Scientist: The target is a nitrogen-fixing NifU domain protein from Pseudomonadota: MPGCELRADMFNEIIVKNFSDPAFASELDEATASIEIGNPVCGDRIRVQLDVTDGLIKRARYQAWGCATSLATGNVFCACIDGKPLSVVLDTSNDDIETMLGELEPSQHHCLEMLRALFQWLKQIHAPAK

The starting binder is a nanobody, numbered sequentially along its chain: QVQLQESGGGLVQAGGSLRLTCALSERLRSAPALGWFRQPPGKEREFVASLNVVFSSIHYTDSVKGRFTISRDNAENTLYLQMNSLKTEDTAVYYCAAANRVYLGGPEEFDYWGQGTQVTVSS

Where do they meet?

Colleague: The site spans the target's strand around residues 32 to 39, nearby P40 and R45, and a helical face from H110 to I125. The binder's CDR3 pairs its backbone with target E36 and G38, while CDR1 and CDR2 reach the helix. Nothing here is measured; every structure and binding effect is a model's prediction.

Scientist: Could you check whether P32A with Y103L gives the target a stronger partner than the starting design?

Colleague: No, an equivalent one is predicted. In CDR1, alanine still meets target I35. In CDR3, leucine keeps tyrosine's contact with target G38 but misses P40, and binder L104 leaves target N39. Those losses seem tolerable, and the start remains the working design.

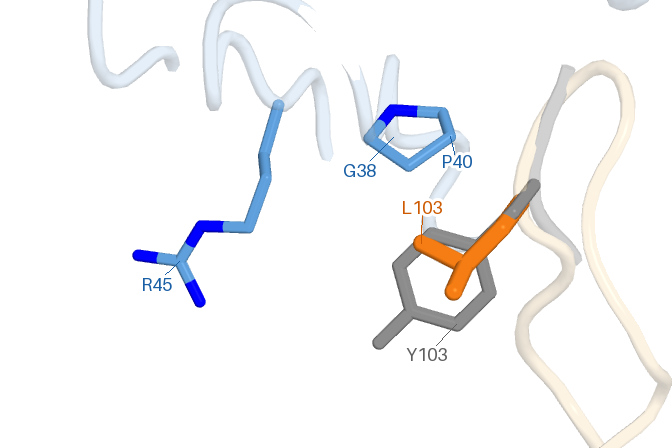
Y103L beside target G38, P40 and R45, with the old side chain gray, the new one orange and target residues blue. Only one of the repeated predictions is pictured each time, with dashes for its possible hydrogen bonds; the discussion ignores those that don't recur across predictions.

Scientist: If we swap in N100S and Y103K, does the binder hold on any differently?

Colleague: Yes, its predicted hold weakens. Serine preserves the CDR3 backbone hydrogen bond to target E36, while lysine touches target P40 but loses G38. Either mutation could be responsible, and neither is kept.

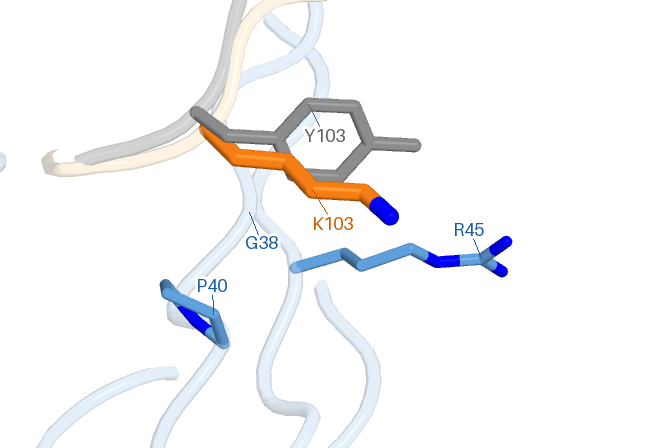
Y103K with target G38, P40 and R45.

Scientist: I'm thinking about R27Y with V102G. Worth it?

Colleague: Probably not; binding is predicted to fall sharply, with no reliable bound structure. R27 in CDR1 has no stable contact to lose, but binder V102 makes backbone hydrogen bonds to target E36 and G38. Valine favors an extended strand, so flexible glycine may loosen that pairing, though the mutations aren't separated.

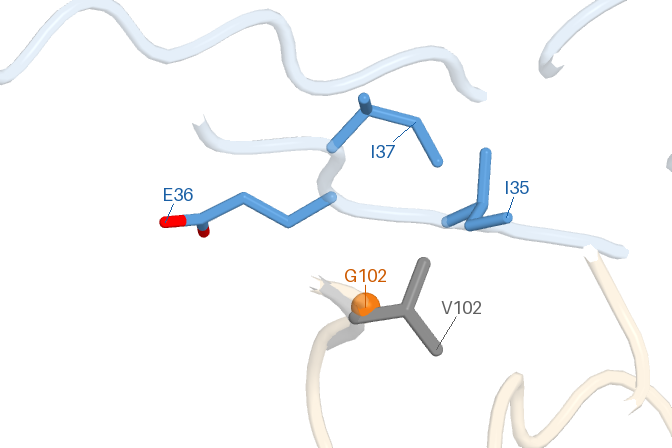
V102G near target I35, E36 and I37.

Scientist: What's the expected outcome of S30D with V54S?

Colleague: Likely much impaired relative to the working design, and the model can't place the binder confidently. S30 in CDR1 normally rests against target A33 and W121, with a backbone hydrogen bond to the latter. V54 in CDR2 covers target A117 and W121. Adding charge and removing a hydrophobic side chain could each disrupt this largely nonpolar patch.

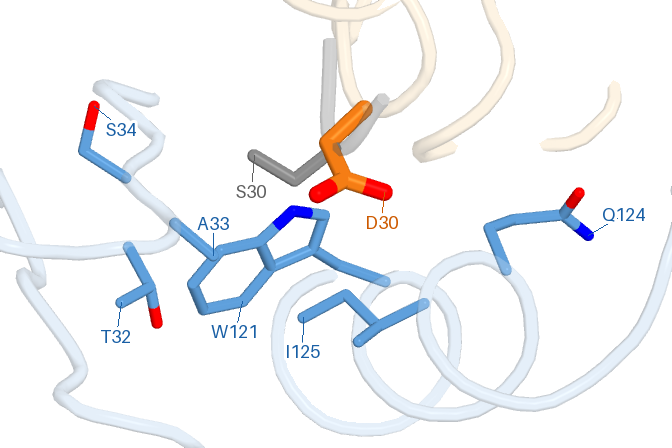
S30D among target A33, W121, Q124 and I125.

Scientist: Your verdict on S56G: a help, a hindrance, or neither?

Colleague: Neither, by the prediction. This CDR2 serine only grazes target Q120, and glycine makes no lasting contact, so little seems at stake. The serine stays.

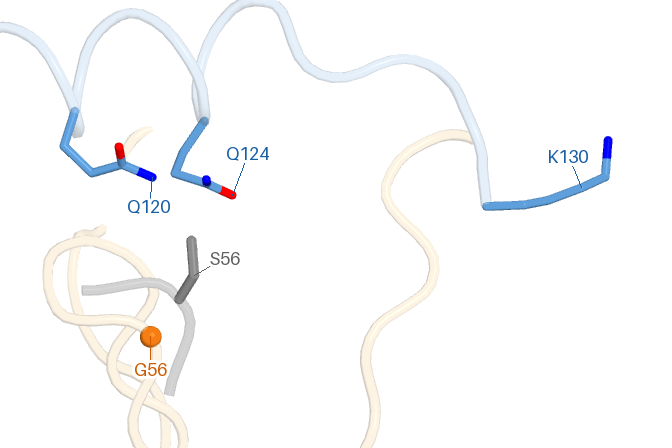
S56G near target Q120 and Q124.

Scientist: Does S56R with L104F make a stronger partner?

Colleague: No, a comparable one is expected. Arginine reaches target Q120. Phenylalanine retains leucine's backbone bond to target G38 and its contacts with N39, E113 and M114, and adds I37. There appears to be room for a ring, but the added contact brings no evident gain, so we keep neither.

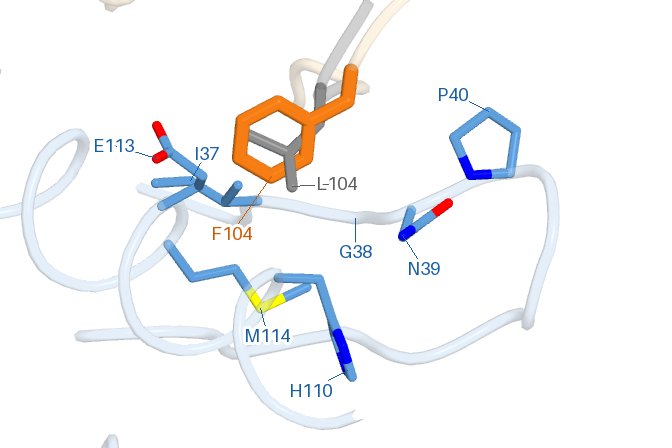
L104F among target I37, N39, E113 and M114.

Scientist: Does the hold change if we swap in S56P and N100F?

Colleague: Yes, it is predicted to hold on better. Proline gives up serine's light touch on target Q120, phenylalanine keeps the backbone bond to target E36, and binder F55 now meets target I37. Proline might stiffen CDR2, or the ring might support CDR3, but the contacts don't settle it. Both enter the working design.

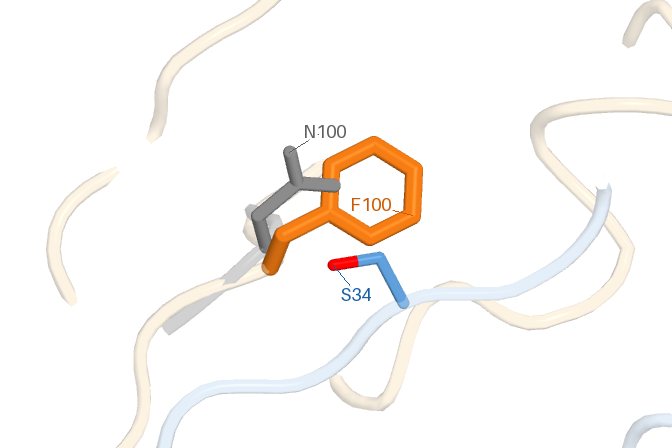
N100F near target S34.

Scientist: Is Y103K with L104Q worth it?

Colleague: Not for binding; no change is expected. Lysine keeps target G38 but loses P40. Glutamine only brushes the target, giving up leucine's backbone bond to G38 and packing against N39, H110 and M114, and binder V102 leaves target I37. New contacts may compensate: binder R29, V54 and N74 reach target A127, I35 and Q124, respectively. The working design stands.

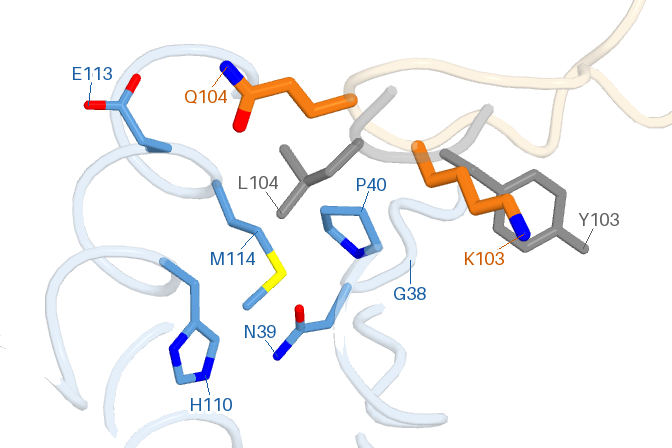
L104Q and Y103K near target G38, P40, H110 and M114.

Scientist: What outcome is expected for V53Y?

Colleague: Likely improved binding. Like valine, this CDR2 tyrosine lies against target Q124 and bonds through its backbone to Q120. Binder V54 gains target I35, P56 gains target Q120, and R27 hydrogen-bonds to the backbone of target A31, although S30 stops packing against target W121. The larger ring may cover the glutamine better and reseat the loops. We carry it forward.

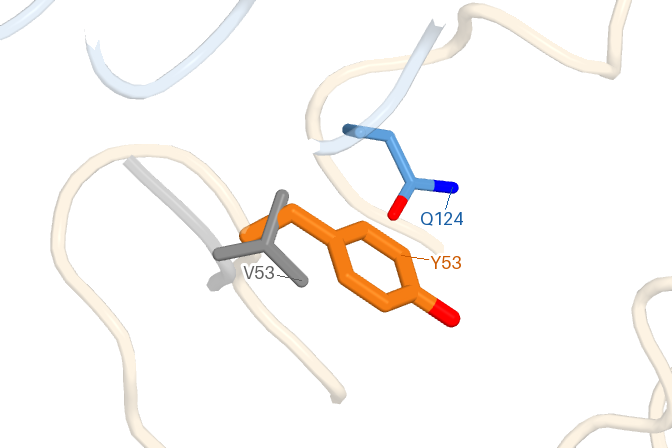
V53Y beside target Q124.

Scientist: Would you call R27K with F100L a help, a hindrance, or neither?

Colleague: A predicted hindrance. Lysine loses arginine's hydrogen bond to the backbone of target A31, while leucine keeps the backbone bond to target E36. The lost bond or the lost ring could matter, so both original residues stay.

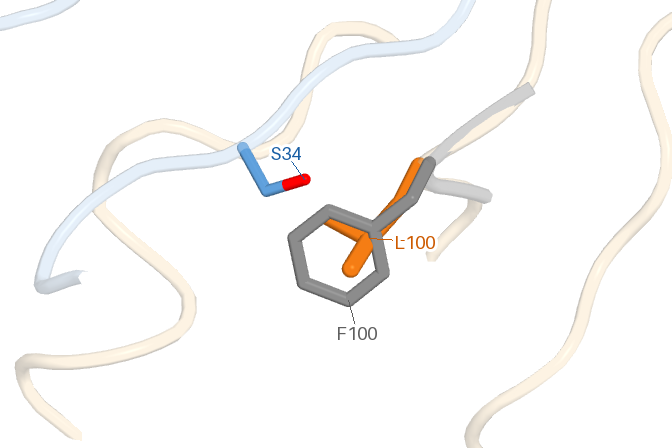
F100L near target S34.

Scientist: Could you check whether I58T with R101V makes a stronger partner?

Colleague: Yes, a stronger one is predicted. Position 58 in CDR2 has no stable target contact either way. Valine at 101 still lies against target E36 but gives up arginine's salt bridge to it. Binder Y103 gains a hydrogen bond to target R45, while Y53 loses its bond to target Q120. Valine suits a strand, and removing a positive charge near R45 may help, though threonine's share is unknown. Both join the working design.

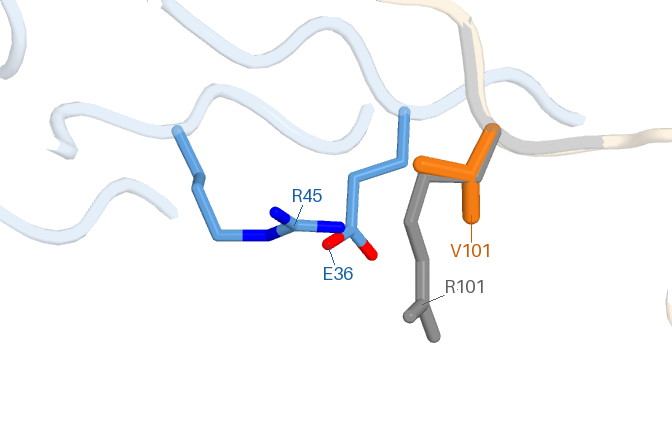
R101V beside target E36 and R45.

Scientist: If we swap in R29Q, does it hold on any differently?

Colleague: Not really; the predicted hold is much as before. This CDR1 arginine bonds through its backbone to target Q124, whereas glutamine only skims that residue. The bond seems dispensable, but with no gain we keep arginine.

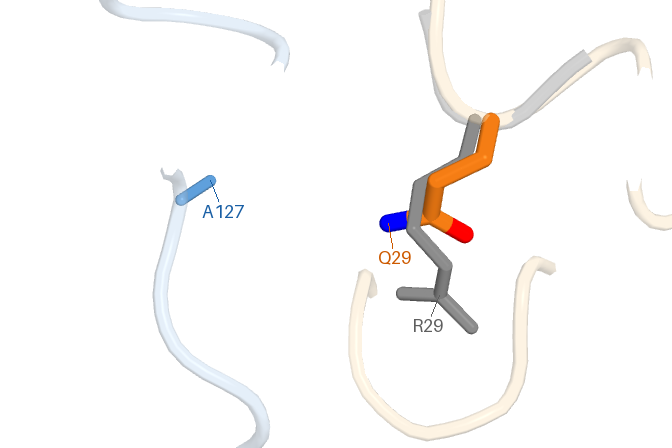
R29Q near target A127.

Scientist: Now R29N with L104N. Worth it?

Colleague: Probably not; a large drop in binding is predicted. N29 only skims target Q124, much as glutamine did. N104 hydrogen-bonds to target E113 but loses the backbone bond to G38 and the packing against N39, H110, E113 and M114. Binder F55 picks up target I37. I suspect position 104, yet the variant with glutamine there held up, so polarity alone can't explain it.

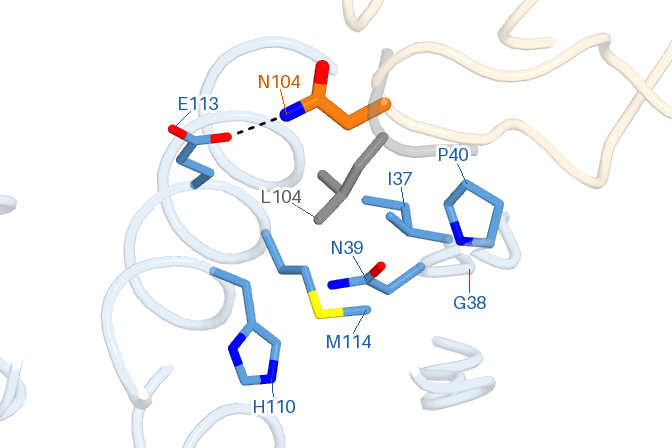
L104N among target G38, N39, H110, E113 and M114.

Scientist: Give me the expected outcome of Y103T.

Colleague: Likely far weaker binding than the working design. Threonine still touches target G38 but loses both P40 and the hydrogen bond to R45. This single mutation suggests that tyrosine's reach matters here. The leucine variant, and one with lysine, were tolerated, but those residues are longer than threonine and came before the R45 bond appeared.

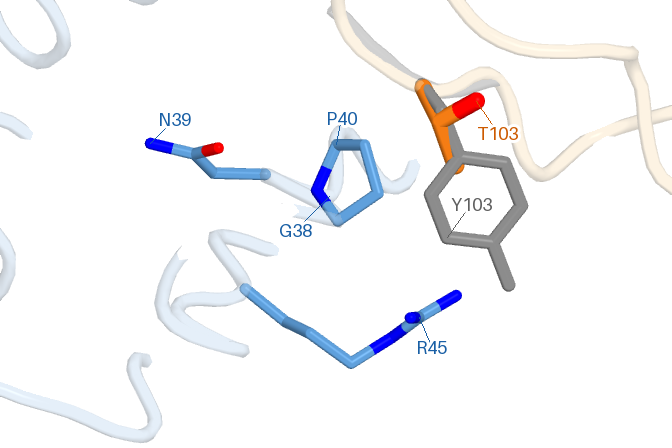
Y103T with target G38, P40 and R45.

Scientist: And your verdict on V54L with P56N?

Colleague: A hindrance, the model predicts. Leucine keeps valine's contacts with target I35, A117 and W121 and adds I37, which binder L104 also reaches. However, asparagine loses proline's contact with target Q120, and binder F55 leaves target A117. Extra bulk or lost rigidity may shift CDR2, so we keep neither.

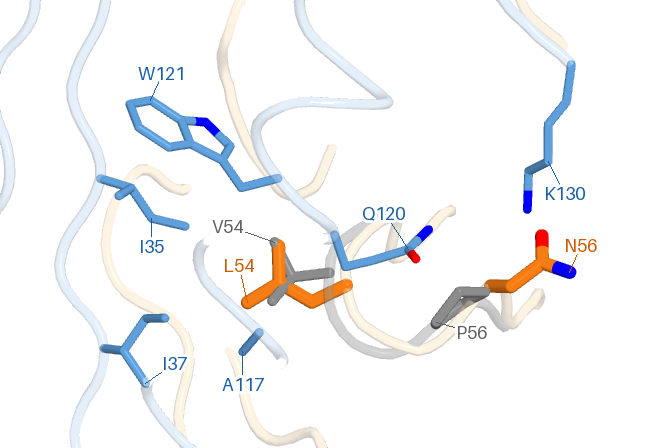
V54L and P56N near target I35, I37, A117, Q120 and W121.

Scientist: Does V54R with Y103F give the target a stronger partner?

Colleague: No, a far weaker one is predicted, with no trustworthy binding arrangement. Arginine brings a long, charged side chain to where valine meets target I35, A117 and W121. Phenylalanine lacks the hydroxyl for tyrosine's bond to target R45. Both are plausible causes.

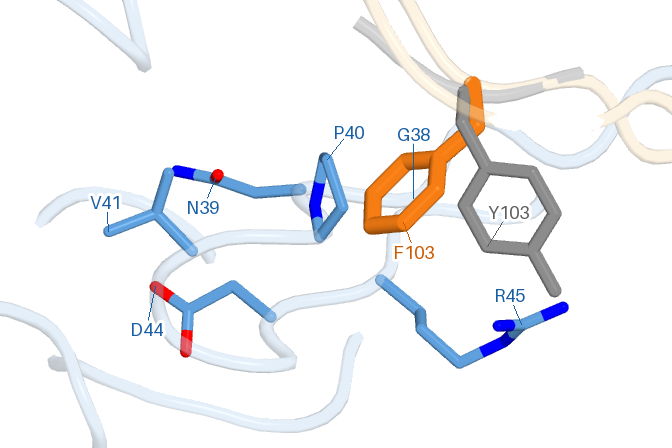
Y103F, laid onto the earlier design's pose, near target G38, P40 and R45.

Scientist: With S30N and P56R swapped in, does the hold change?

Colleague: Yes, it is expected to slip. Asparagine keeps serine's contacts and adds hydrogen bonds to the backbone of target T32 and H126, and arginine still meets target Q120. Binder P32 gains target W121, and N74 gains target H126. But binder V54 leaves target I35 and W121, and F55 leaves target A117. The new contacts apparently don't repay that lost hydrophobic packing.

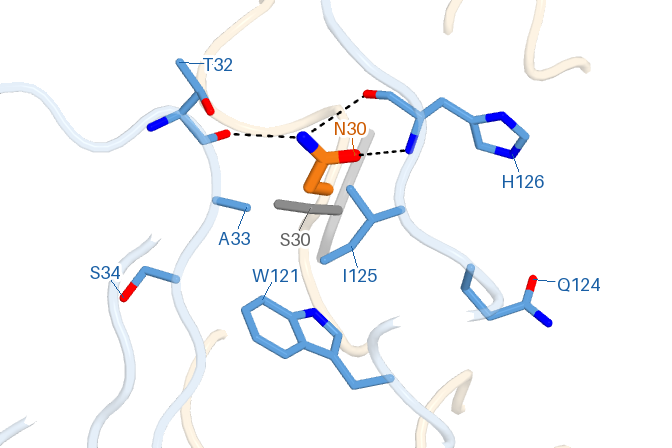
S30N among target T32, A33, W121, I125 and H126.

Scientist: Which design comes out best overall?

Colleague: The one carrying V53Y, S56P, I58T, N100F and R101V, with a confidently modelled interface and far better predicted binding than the start: QVQLQESGGGLVQAGGSLRLTCALSERLRSAPALGWFRQPPGKEREFVASLNYVFPSTHYTDSVKGRFTISRDNAENTLYLQMNSLKTEDTAVYYCAAAFVVYLGGPEEFDYWGQGTQVTVSS

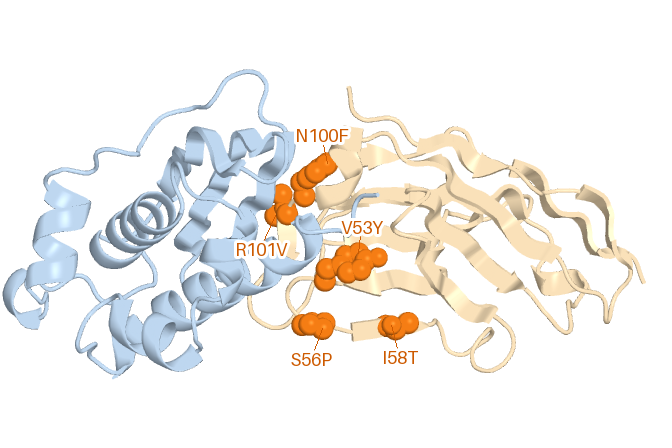
The final complex, with the target pale blue, the binder pale orange and side chains that differ from the start as orange spheres.

Scientist: So what does this target want from a binder?

Colleague: The predictions favor a CDR3 whose backbone pairs with target E36 and G38 through positions 100, 102 and 104. Its preferred side chains are phenylalanine at 100, valines at 101 and 102, tyrosine at 103 to reach target P40 and R45, and leucine at 104, where phenylalanine also seems to fit. Binder E109 adds a modelled salt bridge to target R45.

On the helical side, they favor tyrosine at 53 against target Q124, a compact hydrophobic residue at 54 against target I35, A117 and W121, F55 against target A117, and proline at 56 by target Q120. In CDR1, they favor keeping R27 and the small serine at 30.

They argue against a short side chain like threonine at 103. Less certainly, since these came in pairs, they disfavor glycine at 102, asparagine at 104, aspartate at 30, polar or charged residues at 54, and extra contacts gained at the cost of CDR2's hydrophobic packing.